User: An arginine stands out from a helix of this bacterial ester cyclase, at a site bordered by loops. Here are the protein and a small helical binder designed against it.

Target: MTSDSEYNKALVRAHYEATANHFDPPAIDDQVGEDFFDHAAGARLGPEGVKRHIQGMKVVFPDLRVTIEDIIAEGDRVAVRARWQGTHSADFRGIPASHERIEFTGMVFWRIADGKIRERWASVDLLGPLKEAAEV

Starting binder: MNKEFIESLKEVLRAYLAGELSKQEFFERLDAVFTEFDEEYYNIEDPKFKKLLALFFAALYDRDSAKELLEFLESQ

This is the structural model for those sequences.
Amino acid sequence: MTSDSEYNKALVRAHYEATANHFDPPAIDDQVGEDFFDHAAGARLGPEGVKRHIQGMKVVFPDLRVTIEDIIAEGDRVAVRARWQGTHSADFRGIPASHERIEFTGMVFWRIADGKIRERWASVDLLGPLKEAAEV
Amino acid sequence: MNKEFIESLKEVLRAYLAGELSKQEFFERLDAVFTEFDEEYYNIEDPKFKKLLALFFAALYDRDSAKELLEFLESQ
Repeated sequence: MTSDSEYNKALVRAHYEATANHFDPPAIDDQVGEDFFDHAAGARLGPEGVKRHIQGMKVVFPDLRVTIEDIIAEGDRVAVRARWQGTHSADFRGIPASHERIEFTGMVFWRIADGKIRERWASVDLLGPLKEAAEV
Repeated sequence: MNKEFIESLKEVLRAYLAGELSKQEFFERLDAVFTEFDEEYYNIEDPKFKKLLALFFAALYDRDSAKELLEFLESQ
């Protein structure tokens, strides 16, 4: 249904606002199912795991912002092409803080059920841009 | 940082890196340690705690980051 697709897209947009753009723990609790499974982590994280993930990201990139470049939905799936920007402010993944502003991009699939986020699949190219910023 | 907290984290990391824990068990045990010992881990003003949080997240997604976290904790 078109209305289901619009709801699912709106939920995913709100989730990016509540995570990367404006860390909002109560909103995350409302958006994310207790059984939320992140395939990139290989684990069921639930809302708590999401909050811990965003906290870590905000330590590395205190000024982290995400821009949705493209968003589509069909059935219970939402697919996002997104761009992240932030200043590399802490040691991360074996790379010392470069204090450079970096940009990284990715594709993310979300599964929505019963009005909540249930699964995430992601391919995000974070490490490449970090390594390039750390090189002279 | 609390010594008992650090030792509990080391135990979980060693078990994971030895192949004794699934990724799910690794996450669950790490989360349990943070819940038990971290009054409010959202209060991240200590530079050493900031580094711990950054590496903690990466450890869930990358085995080399789990090794790096253990090395950091062993230096504390």

What does that arginine meet?

Advisor: The target's Arg52 forms a salt bridge with the binder's Asp31 and lies against binder Phe34. All structures and outcomes here are computed at the interface, not measured. Each mutant is compared with the parent sequence, the best binder so far.

User: If we put tryptophan in place of the binder's Leu60, do we lose predicted affinity?

Advisor: No, predicted affinity is kept. On helix 3, leucine only grazes target Ala41, while tryptophan rests against Ala41, Leu45 and His53. However, binder Phe27 loses target Leu45 and Gly49, so the larger ring may simply trade contacts. Leucine stays.

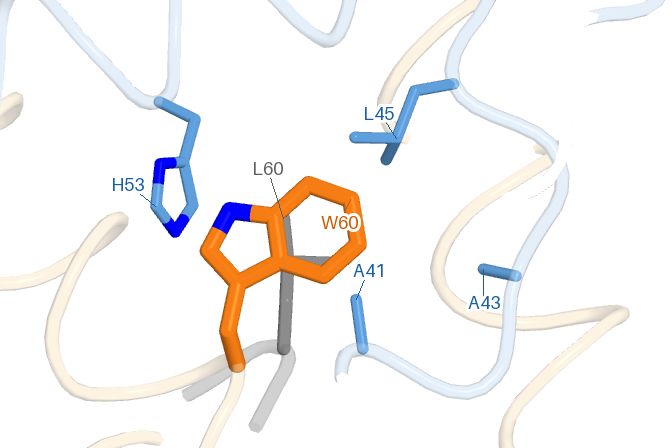
Tryptophan (orange) in place of Leu60 (gray), with target Ala41, Leu45 and His53 in blue. The close-ups each come from a single predicted structure, whose polar contacts are dashed; the description keeps to bonds found in a majority of the models.

User: Label tryptophan in place of binder Phe57 as a gain, loss or neutral.

Advisor: Neutral, as predicted. This helix 3 phenylalanine meets target His53, Met57 and Phe92, and tryptophan extends to Gly56, Val60, Phe61 and Leu126 too. Lost hydrogen bonds, from binder Tyr61 to target Asp38 and binder Glu68 to target Gly94, may offset that. The parent is unchanged.

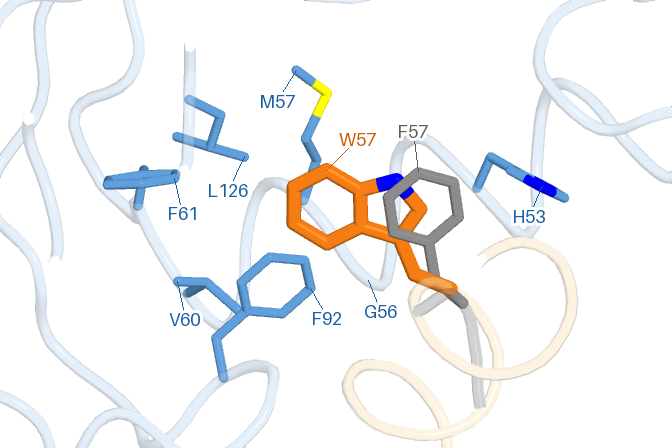
Tryptophan in place of Phe57, with target His53, Met57, Phe61 and Phe92.

User: Is weaker binding predicted with asparagine in place of binder Tyr41?

Advisor: No, better binding is predicted. The loop tyrosine lies against target Gln55, whereas asparagine makes no lasting contact, so its own contacts don't explain the gain. This mutant becomes the parent sequence, in which binder Phe57 now rests on target Arg52, Gln55 and Gly56.

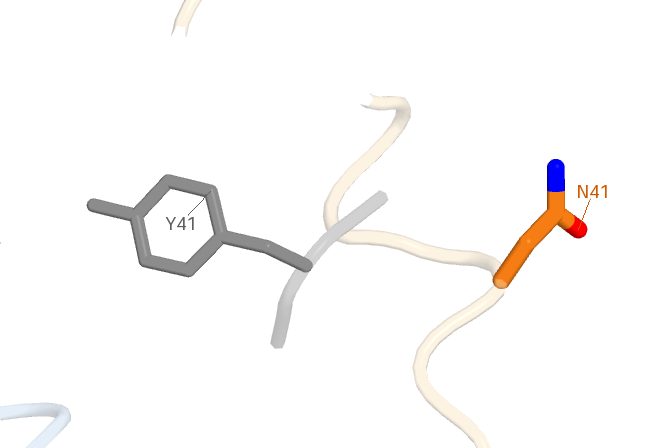
Asparagine in place of Tyr41, with the old binder overlaid on the new pose and no target residue near enough to draw.

User: Tell me if tryptophan in place of Phe57 compromises predicted binding in this parent.

Advisor: Yes, predicted binding is compromised. Tryptophan keeps target Gly56 but trades Arg52 and Gln55 for His53, Met57, Val60 and Phe92. A substitution that is neutral in one background can cost in another, here perhaps because phenylalanine has a better placement to lose.

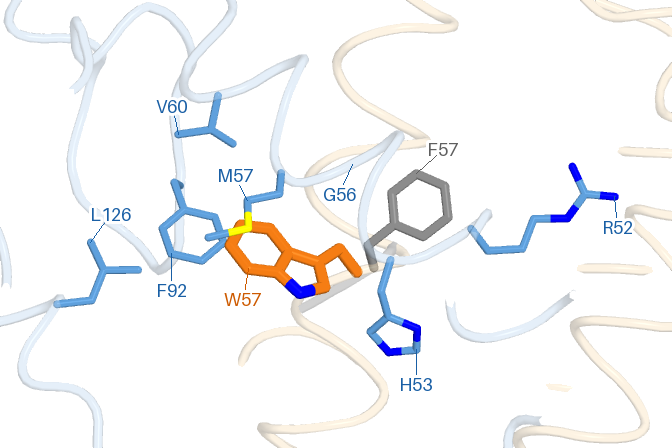
Tryptophan in place of Phe57, with target Arg52, His53, Met57 and Phe92.

User: Is glutamine in place of binder Tyr61 expected to make it stickier?

Advisor: No, it is predicted to be less sticky. Tyrosine, on helix 3, hydrogen bonds to target Asp38 and lies against Ala40, Ala41 and His53. Glutamine merely brushes target His53, Phe92 and Arg93. It can form hydrogen bonds too, but apparently lacks the reach and flat surface needed here.

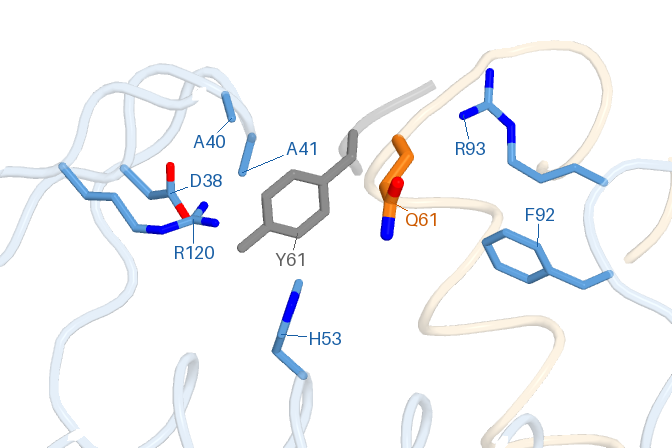
Glutamine in place of Tyr61, with target Asp38, Ala40, Ala41 and His53.

User: With aspartate in place of binder Glu68, do we lose computed affinity?

Advisor: Yes, computed affinity falls. From helix 4, glutamate leans on target Arg93 and hydrogen bonds to the Gly94 backbone. Aspartate has the same charge but is a carbon shorter and hardly reaches Gly94, suggesting that length matters.

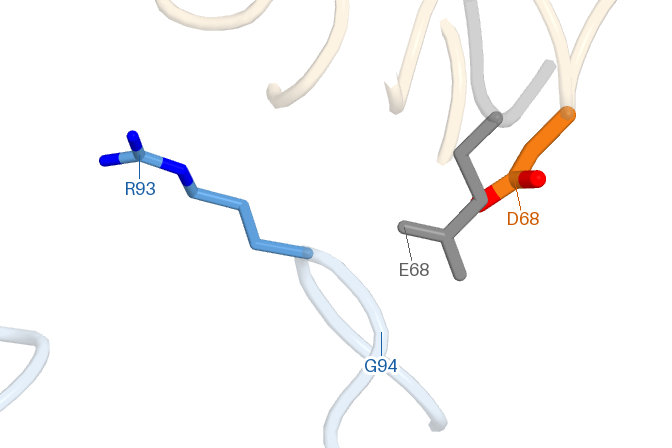
Aspartate in place of Glu68, with target Arg93 and Gly94.

User: Is leucine in place of the binder's own Asp38 a gain, a loss or neutral?

Advisor: A predicted gain. Neither side chain at this helix 2 position holds a steady target contact, although binder Tyr42 now meets target Gln55. Leucine favors helices more than aspartate does and removes a charge, so the benefit may be indirect. It joins Asn41 in the parent sequence.

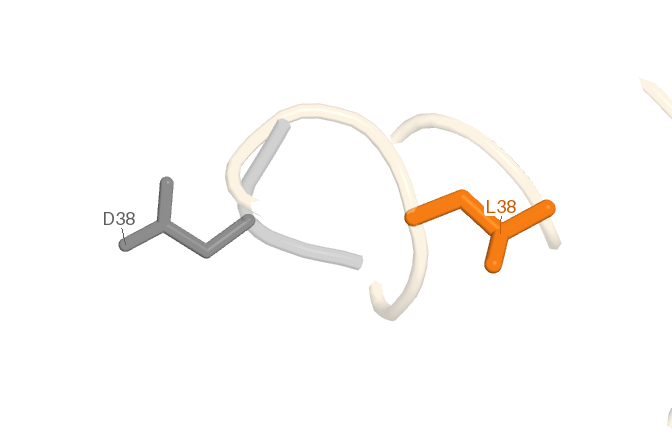
Leucine in place of Asp38, with the old binder overlaid on the new pose and no target residue near enough to draw.

User: With Leu38 present, is weaker binding expected from tryptophan in place of binder Phe57?

Advisor: Yes, much weaker binding is predicted. The indole again leaves target Arg52 and Gln55 for the patch around Met57 and Phe92, and binder Tyr42 loses target Gln55. Touching more residues need not mean fitting better, though the contacts don't fully explain the larger penalty.

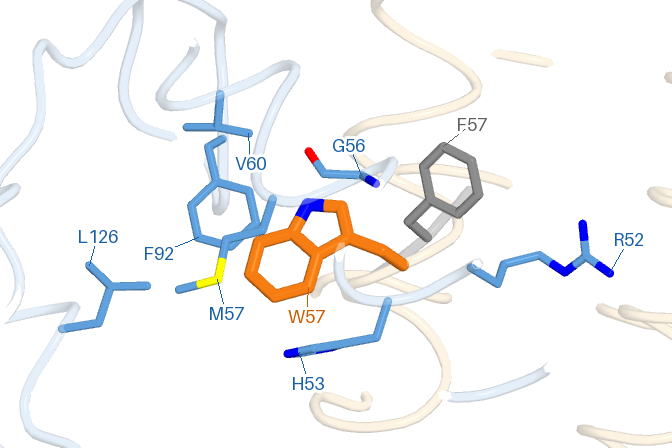
Tryptophan in place of Phe57, with target Arg52, Met57, Val60 and Phe92.

User: Tell me whether leucine in place of binder Phe34 compromises modelled binding.

Advisor: It does, in the prediction. The helix 2 phenylalanine lies against target Arg52, which leucine scarcely touches. Aromatic rings pair well with arginine's flat, charged end, and a branched aliphatic chain probably cannot substitute.

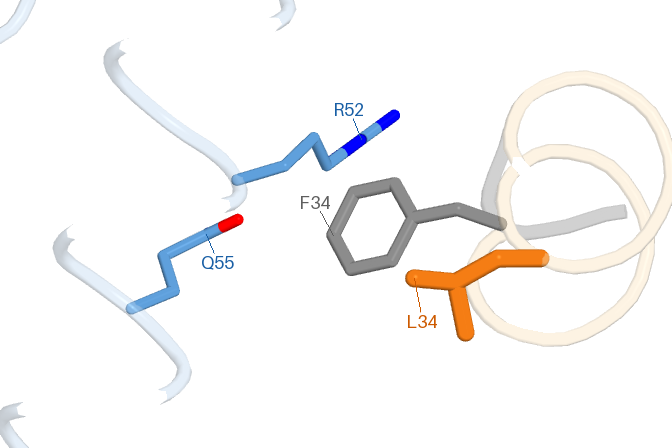
Leucine in place of Phe34, with target Arg52 and Gln55.

User: Is valine in place of Phe57 predicted to make the binder stickier?

Advisor: No, it is modelled as far less sticky. Valine meets target His53 and Gly56 but gives up Arg52 and Gln55, and binder Phe34 loses Arg52 too. Glycine leaves an open patch on the target helix, which valine is probably too small to cover as a ring does.

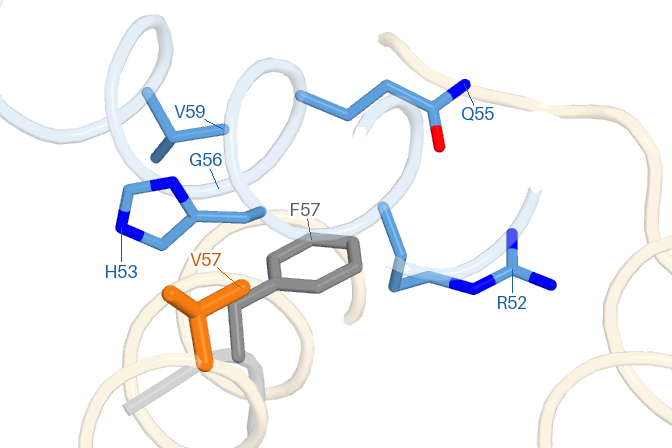
Valine in place of Phe57, with target Arg52, His53, Gln55 and Gly56.

User: If arginine goes in place of binder Gln24, do we lose predicted affinity?

Advisor: Yes, predicted affinity falls steeply. Glutamine, on helix 2, rests against target Arg44 and hydrogen bonds to its backbone. The new arginine only skims target Phe37 and Gly42, and the binder's pose shifts. A long, positive side chain seems ill suited beside Arg44.

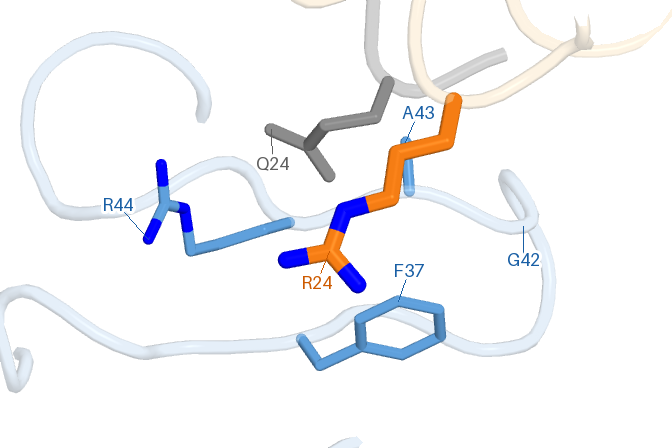
Arginine in place of Gln24, with target Phe37, Gly42 and Arg44.

User: How would you label methionine in place of binder Phe34: gain, loss or neutral?

Advisor: A predicted loss. Like leucine, methionine makes only glancing contact with target Arg52, against phenylalanine's fuller packing. Binder Thr35 gains a hydrogen bond to that arginine, but a flexible hydrophobic chain still seems a poor replacement for the ring.

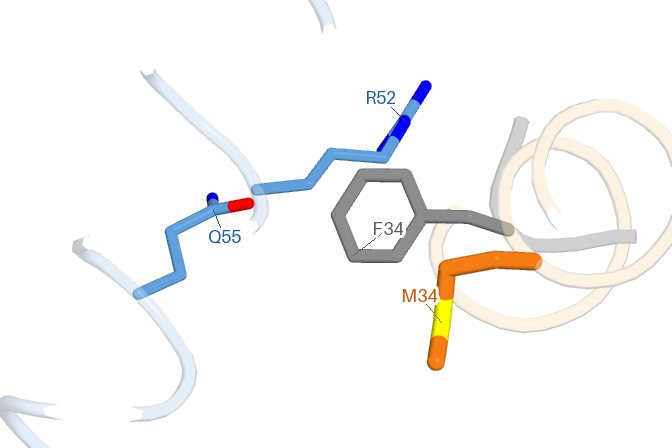
Methionine in place of Phe34, with target Arg52 and Gln55.

User: Is weaker binding predicted with glutamate in place of binder Gln24?

Advisor: Yes, far weaker binding is predicted. Despite its complementary charge, glutamate hardly touches target Ala43 and Arg44, and the backbone hydrogen bond disappears. With both charges faring badly, the likely requirement is glutamine's neutral amide, which can donate a hydrogen bond at just this length.

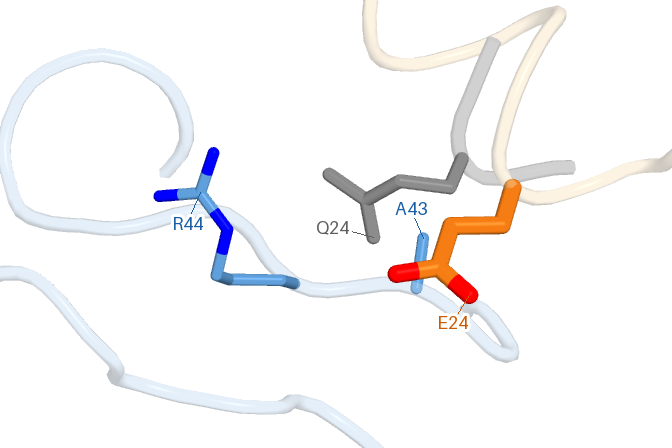
Glutamate in place of Gln24, with target Ala43 and Arg44.

User: Tell me if glutamate in place of binder Asp31 compromises computed binding.

Advisor: Yes, modelled binding suffers. Both acids form a salt bridge from helix 2 to target Arg52, but the longer glutamate also comes close to target Glu48. Repulsion between those like charges may be the cost, along with binder Phe57 slipping off target Arg52 and Gln55.

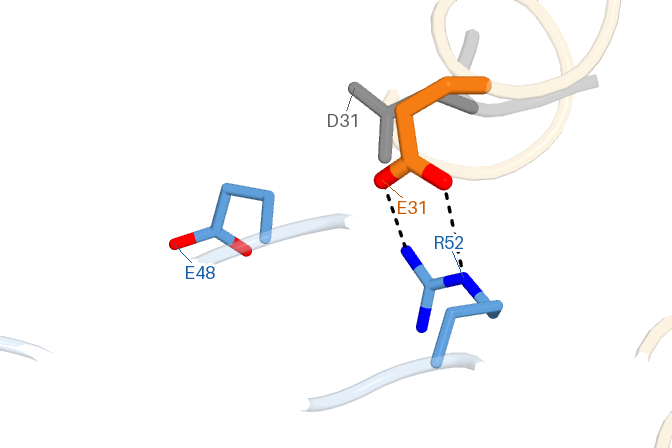
Glutamate in place of Asp31, with target Glu48 and Arg52.

User: Is the binder modelled as stickier with asparagine in place of Phe57?

Advisor: No, it is expected to be much less sticky. Asparagine hydrogen bonds to target His53 and touches Gly56 and Met57, but abandons Arg52 and Gln55. That polar bond apparently cannot repay the loss of the ring's broad surface.

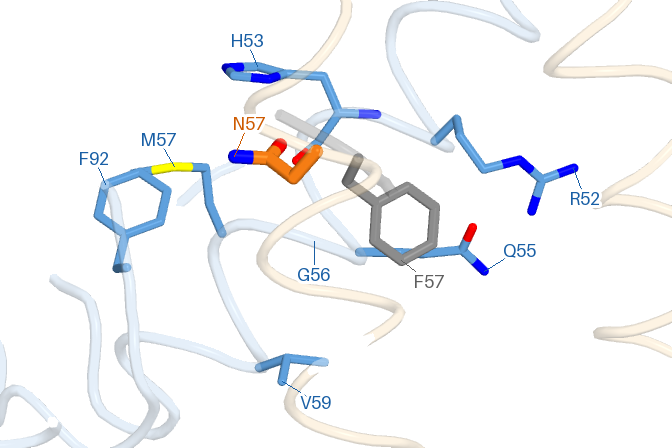
Asparagine in place of Phe57, with target Arg52, His53, Gly56 and Met57.

User: If we put tyrosine in place of binder Phe34, do we lose predicted affinity?

Advisor: No, we gain predicted affinity. Tyrosine keeps the ring against target Arg52 and adds a hydrogen bond to Gln55, plausibly supplying what both leucine and methionine lack, plus a well-placed hydroxyl. Binder Lys50 also gains a hydrogen bond to the target's Ser89 backbone. Tyr34 enters the parent sequence.

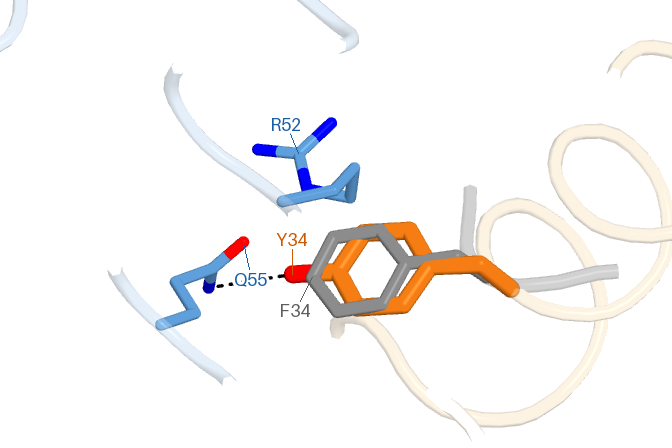
Tyrosine in place of Phe34, with target Arg52 and Gln55.

User: In this parent, label glutamine in place of binder Tyr61 as gain, loss or neutral.

Advisor: A computed loss, as before. Glutamine retains target Ala40 but loses Ala41, His53 and the hydrogen bond to Asp38. The salt bridge from binder Lys51 to target Asp91 also goes. The preference for tyrosine holds in both backgrounds.

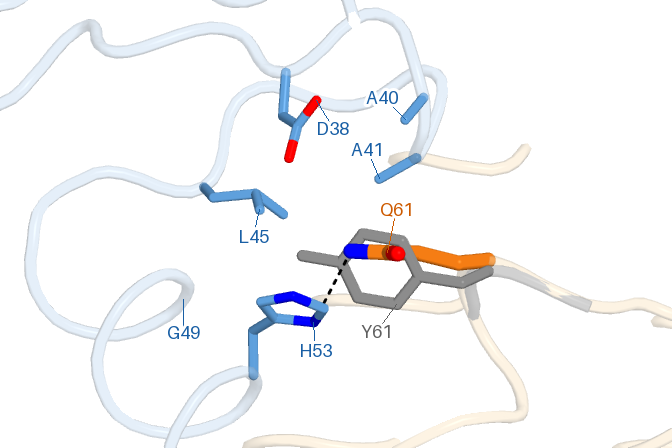
Glutamine in place of Tyr61, with target Asp38, Ala40, Ala41 and His53.

User: Which design comes out best?

Advisor: The one with tyrosine in place of Phe34, leucine in place of Asp38 and asparagine in place of Tyr41. It is predicted to bind far better than the start, with a confidently modelled interface.

Final binder: MNKEFIESLKEVLRAYLAGELSKQEFFERLDAVYTEFLEENYNIEDPKFKKLLALFFAALYDRDSAKELLEFLESQ

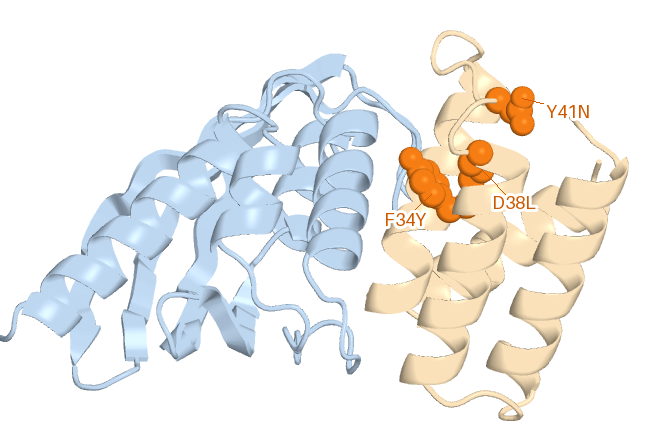
The final complex, with the target in pale blue, the binder in pale orange and the changed side chains as orange spheres.

User: What does this target want from a binder?

Advisor: The predictions favor aromatic rings against the target helix carrying Arg52 and Gln55: tyrosine at binder position 34 and phenylalanine at 57. At the neighboring loops, they favor binder Tyr61 bonding to target Asp38, Gln24 to the target's Arg44 backbone, and Glu68 to the target's Gly94 backbone. Binder Lys51 and Asp62 form salt bridges with target Asp91 and Arg93, though neither is varied here. Leucine at binder position 38 and asparagine at 41 are favored without any steady target contact.

On the binder, the predictions argue against leucine or methionine at 34, glutamine at 61, either charge at 24, shortening Glu68, and lengthening Asp31 toward target Glu48. Position 57 is especially selective: valine and asparagine fare much worse, and the larger tryptophan is neutral at best.